A binder to this site on the ribonuclease P protein component faces a mixed chemical problem: the surface spans a sheet and its flanking helices, with hydrophobic side chains lying among numerous arginines and lysines. All structures and binding outcomes described here are computed rather than measured.

Target sequence: MQSRFRLSEDKRFAEIHREGLSVANRLLVVRVLKNDLSHNRYAFMVSKRLGNAVTRNRIRRRLREVVRNTRLRNGWDAVFIVRKGAESADFGALRQSARNVLSRANILDKDSEKETL

Starting design, a 68-residue minibinder: QNPEEFKKLREEFEAILEDLEDAQKGADVELHDGGLGKPSRAAVLRFLEGMYEEVAEKLRKVEEAEAQ

For the p.Asp22Asn/p.Pro39Leu variant, predicted binding deteriorates sharply. Binder Pro39 originally rests against target Glu9, Asp10 and Phe13, while binder Asp22 only grazes target Arg49 and Lys84. The variant cannot be placed reliably, so its contacts offer no explanation.

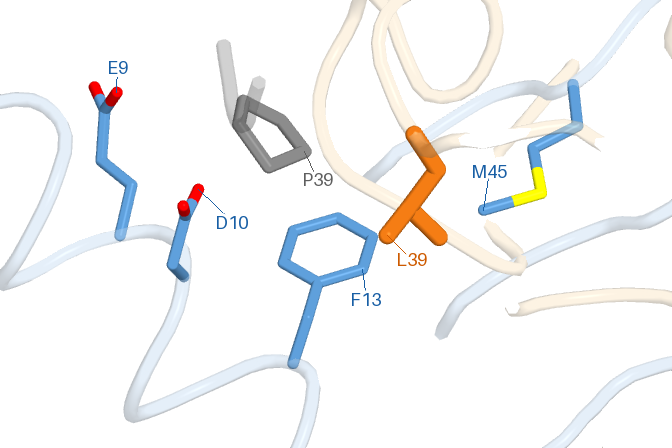
The p.Pro39Leu replacement is overlaid on the earlier pose near target Glu9, Asp10 and Phe13, with the old side chain gray, the new orange and target residues blue. Here and below, any dashes link polar atoms that lie close in one sampled model; the discussion ignores those that don't recur across predictions.

The p.Leu20Trp/p.Leu36Tyr variant shows greatly reduced predicted binding. Binder Leu20 originally meets target Ile81, and binder Leu36 sits among target residues including Phe13, Tyr42 and Ala43. Larger aromatic rings may crowd these sites, but no dependable pose emerges.

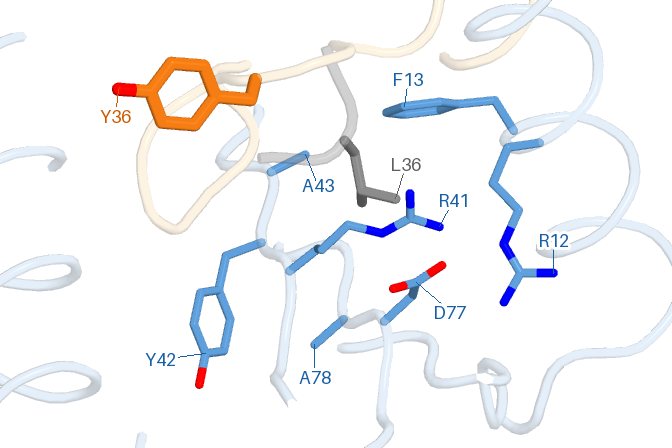
The p.Leu36Tyr replacement is overlaid on the earlier pose near target Phe13, Arg41 and Tyr42.

In silico, p.Leu20Ser/p.Glu30Pro should lower affinity substantially. Neither new residue holds a steady contact, the pose shifts, and binder Asp19 loses its salt bridge to target Arg83. Serine gives up the packing on target Ile81, and proline, lacking an amide hydrogen, may disturb the binder's strand.

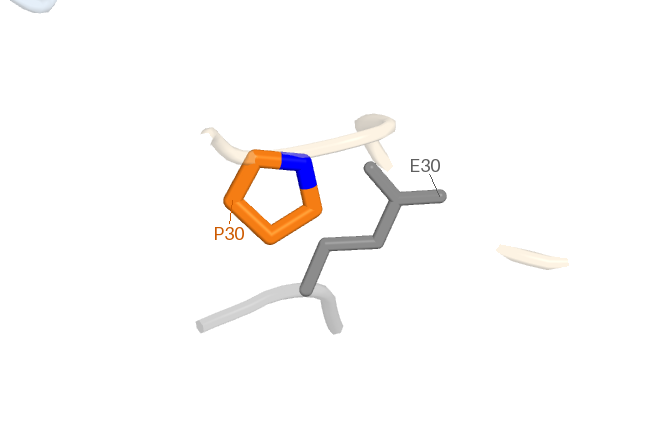
The p.Glu30Pro replacement appears in the new pose, with no target residue close enough to draw.

For the p.Leu31Met/p.His32Leu variant, predicted binding persists essentially unchanged. Binder Met31 reaches beyond target Ala43 to Phe13 and Met45, and binder Leu32 keeps target Phe44 while adding Arg60 and Arg64. Broader contact brings no evident benefit, and the starting design is retained.

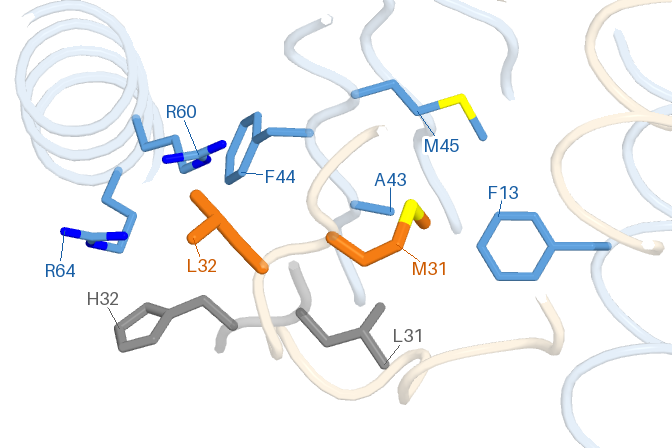
The p.Leu31Met/p.His32Leu replacements appear in the new pose beside target Phe13, Phe44, Met45 and Arg64.

The p.Ala15Ser/p.Ala27Val variant shows improved predicted binding. In the binder's first helix, Ser15 turns a marginal contact with target Arg83 into a hydrogen bond. In its strand, Val27 lies against target Met45, Val46 and Ser47, where alanine had no stable contact, and binder Glu30 gains a backbone hydrogen bond with target Phe44. Valine's preference for strands may help, although either replacement could be responsible. Both are carried forward.

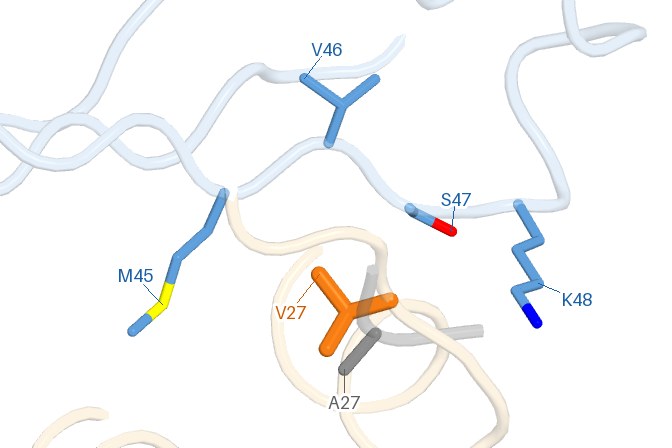
The p.Ala27Val replacement is shown with target Met45, Val46, Ser47 and Lys48.

In silico, p.His32Phe/p.Gly35Pro should not appreciably alter affinity relative to the best design so far. Binder Phe32 preserves the backbone pairing with target Tyr42 and extends to target Val67 and Arg68. Binder loop position 35 remains peripheral as proline.

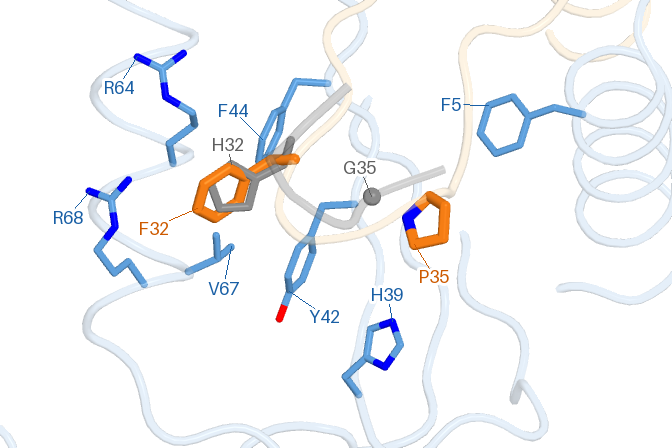
The p.His32Phe/p.Gly35Pro replacements are shown with target Tyr42, Phe44, Val67 and Arg68.

For the p.Leu20Pro/p.Asp33Asn variant, modelled binding deteriorates. Binder position 20 loses target Ile81, and binder Ser15 and Asp19 release target Arg83, consistent with proline distorting the helix. Binder position 33 has no lasting contact in either form.

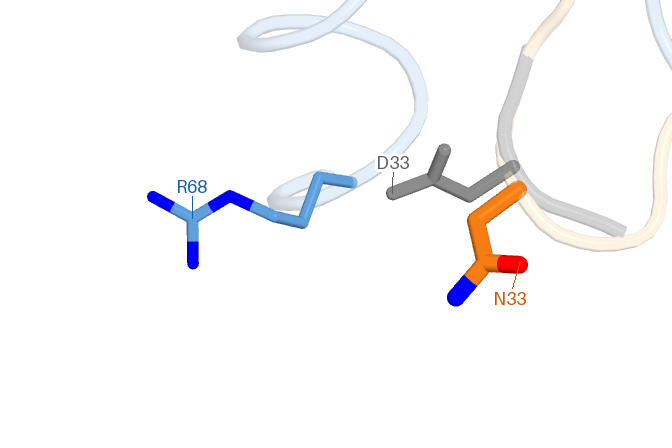
The p.Asp33Asn replacement is shown near target Arg68.

The p.Lys25Glu/p.Val27Leu variant shows reduced predicted binding. Binder Glu25 converts a like-charge encounter with target Arg49 into a salt bridge, but binder Leu27 loses valine's hold on target Met45, Val46 and Ser47. Binder His32 also unpairs from target Tyr42. These losses plausibly outweigh the better charge match.

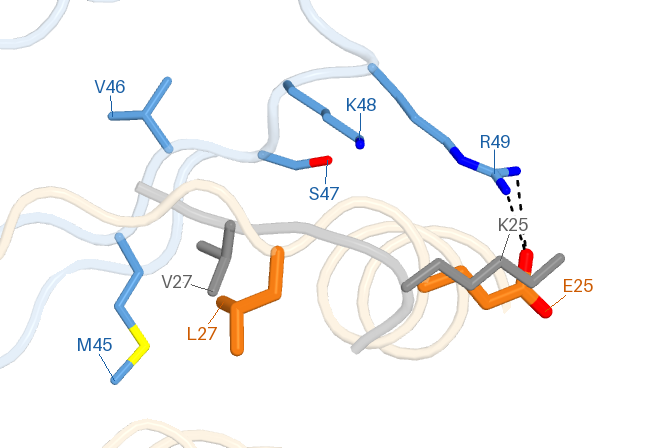
The p.Lys25Glu/p.Val27Leu replacements are shown along target Met45 to Arg49.

In silico, p.Ile16Lys/p.Asp19Ala should lower affinity markedly. Binder position 16 moves from target Arg83 to Val23 and Ala24. Binder Ala19 still touches target Arg83 but lacks the carboxylate that bound both this arginine and the target Lys84 backbone. Binder Leu20 also leaves target Ile81, suggesting a displaced helix.

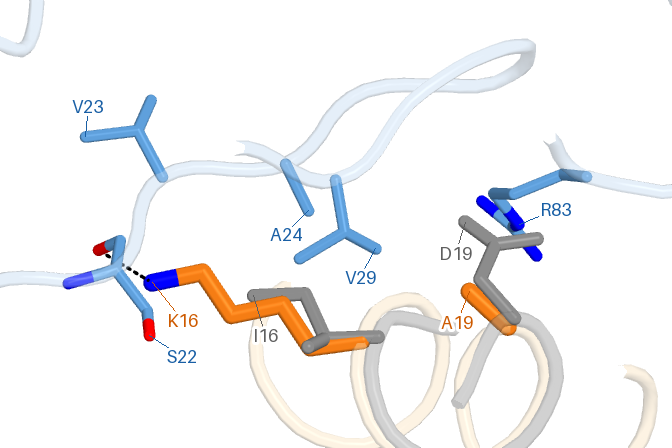
The p.Ile16Lys/p.Asp19Ala replacements appear in the new pose beside target Val23, Ala24 and Arg83.

For the p.Asp28Glu/p.Val29Ile variant, computed binding stays about the same. Binder Glu28 retains the salt bridges to target Arg56 and Arg60, and binder Ile29 adds target Phe13 and Ala43 to the existing Met45 contact. Both conserve the strand's chemistry, which may explain the tolerance.

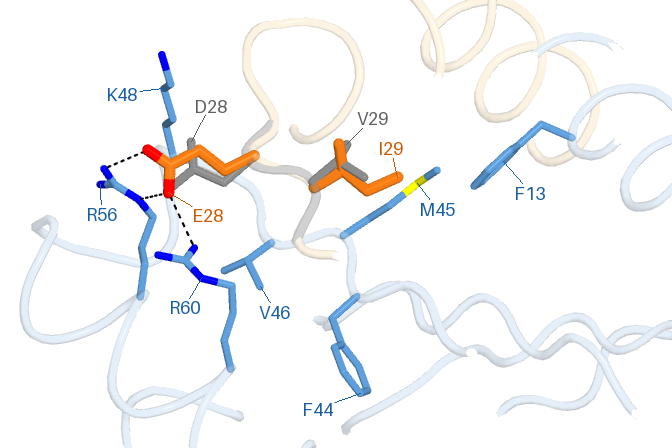
The p.Asp28Glu/p.Val29Ile replacements are shown with target Phe13, Met45, Arg56 and Arg60.

The p.Asp19Tyr/p.Asp33Asn variant shows much weaker predicted binding. Binder Tyr19 exchanges the target Arg83 salt bridge for a site around target Met45, Ser47 and Ile81, while binder Asn33 only brushes target Tyr42. Binder Leu20 and Val27 lose packing, so the ring may compete for their surface.

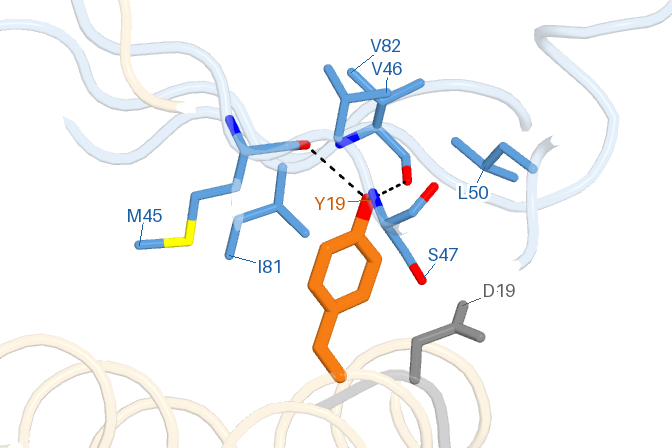
The p.Asp19Tyr replacement appears in the new pose beside target Met45, Ser47, Ile81 and Val82.

In silico, p.Glu30Trp/p.His32Thr should raise affinity. Binder Trp30 gives up a salt bridge to target Arg60 but lies against target Val46, Arg56 and Arg60, with backbone pairing intact. An indole suits both the aliphatic stems and the cationic ends of arginines. Binder Thr32 sheds contacts with target Phe44 and Arg64 but adds a hydrogen bond to the target Tyr42 backbone. Their contributions cannot be separated, and both join the best design so far.

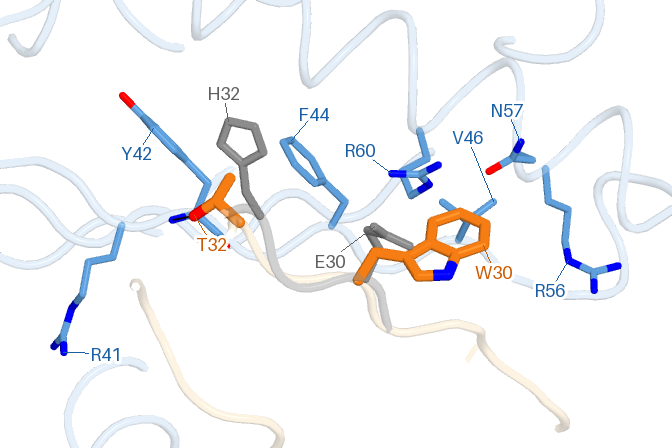
The p.Glu30Trp/p.His32Thr replacements are shown with target Tyr42, Val46, Arg56 and Arg60.

For the p.Thr32Asn/p.Leu36Ser variant, predicted binding is little changed. Binder Asn32 keeps the backbone pairing with target Tyr42, whereas binder Ser36 loses leucine's contacts with target Phe13, Arg41 and Tyr42. New packing of binder Leu31 and Pro39 on target Ser8 may compensate.

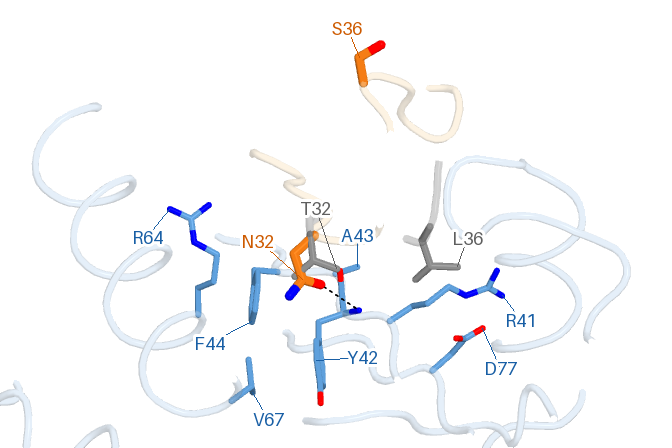
The p.Thr32Asn/p.Leu36Ser replacements are shown with target Arg41, Tyr42 and Arg64.

The p.Asp28Glu/p.Gly50Ser variant shows essentially unchanged predicted binding. Binder Glu28 leaves target Lys48 but maintains the salt bridge to target Arg56. In the binder's second helix, Ser50 hydrogen-bonds to target His17, which glycine scarcely reached, without net gain.

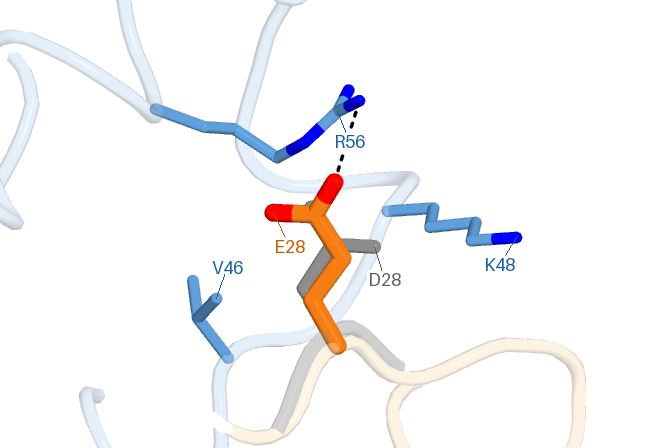
The p.Asp28Glu replacement is shown with target Val46, Lys48 and Arg56.

In silico, p.Asp22Glu/p.Leu36Gln should leave affinity much the same. The salt bridge to target Arg49 passes from binder position 22 to binder Glu18. Binder Gln36 trades leucine's packing for hydrogen bonds to target Arg6 and Ser8, again suggesting that this loop accepts polar residues.

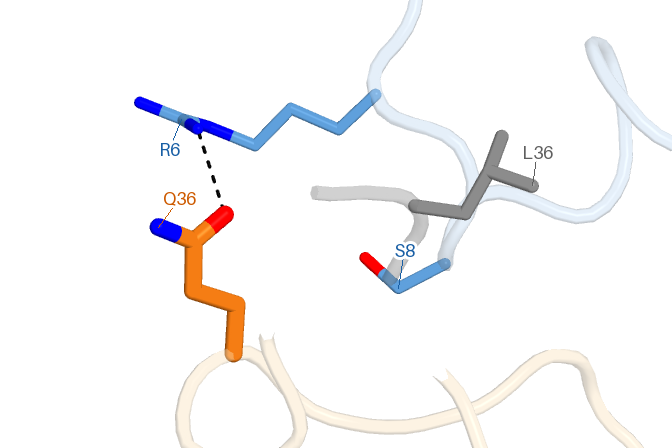
The p.Leu36Gln replacement appears in the new pose beside target Arg6 and Ser8.

For the p.Asp22Asn/p.Lys38Pro variant, modelled binding holds roughly steady. Binder Asn22 touches target Arg49 without the former salt bridge, and binder position 38 stays at the fringe. This casts suspicion on p.Pro39Leu in the first variant, although the background differs.

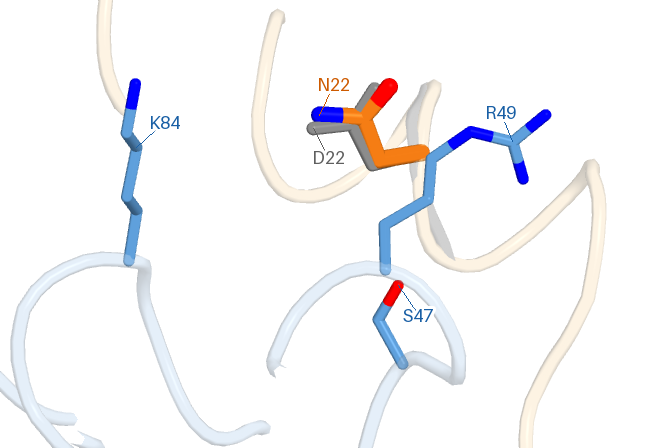
The p.Asp22Asn replacement is shown with target Ser47, Arg49 and Lys84.

The p.Asp28Ile/p.Leu48His variant shows severely reduced predicted binding. Binder Ile28 loses the salt bridge to target Arg56, and pairing with target Val46 passes to binder Val29, suggesting that the strand slips by one residue. In the binder's second helix, the more polar His48 keeps target Met45 but loses target Ile81.

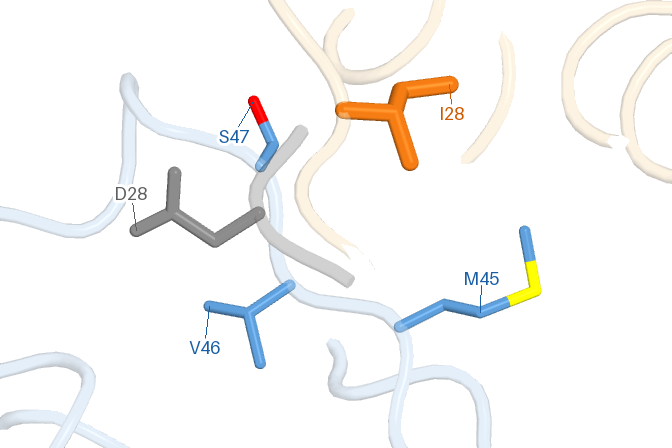
The p.Asp28Ile replacement appears in the new pose beside target Met45, Val46 and Ser47.

In silico, p.Pro39Leu/p.Leu48Val should lower affinity. Binder Leu39 keeps target Phe13 and adds target Glu9, but the shorter binder Val48 misses target Ile81, and binder Val44 leaves target Met45. Thinner hydrophobic packing, a looser loop or both may account for the decline.

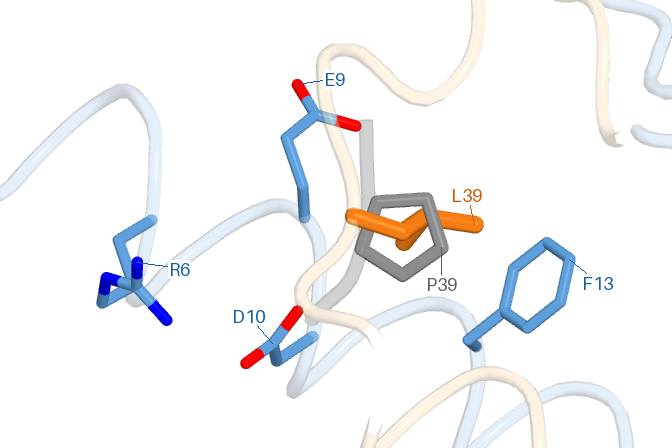
The p.Pro39Leu replacement is shown with target Arg6, Glu9, Asp10 and Phe13.

The best design overall carries p.Ala15Ser/p.Ala27Val/p.Glu30Trp/p.His32Thr. Its interface is modelled with confidence, and it is predicted to bind better than the starting design.

Final sequence: QNPEEFKKLREEFESILEDLEDAQKGVDVWLTDGGLGKPSRAAVLRFLEGMYEEVAEKLRKVEEAEAQ

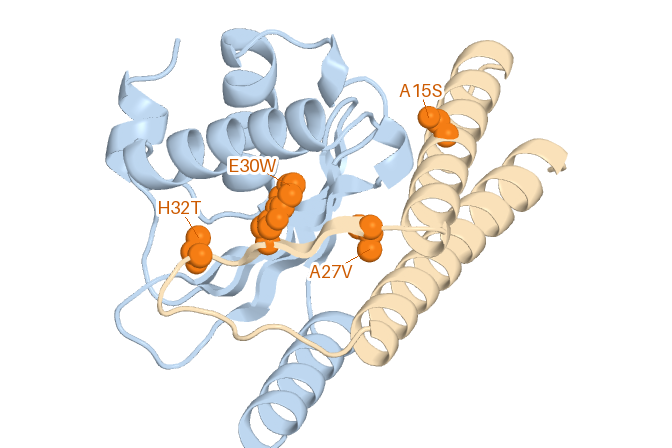
The final complex is shown with the target pale blue, the binder pale orange and side chains that differ from the start as orange spheres.

The predictions favor a binder whose backbone pairs with the target from Tyr42 to Lys48. Along this stretch of the binder they favor valine at 27, either acidic residue at 28 facing target Arg56, and tryptophan at 30 together with threonine at 32. On the binder's first helix, they favor a hydroxyl at 15 and a carboxylate at 19 for target Arg83. Binder Leu20 and Leu48 cover target Ile81, alongside the untested binder Phe47 and Met51.

Because replacements come in pairs, these individual preferences remain inferences. Binder positions 22, 32 and 36 appear fairly tolerant, and added contacts alone do not ensure a predicted gain. The predictions disfavor variants that remove the acid at binder position 19 or 28, replace leucine at 20 or 48, or introduce proline at 30 or leucine at 27 or 39.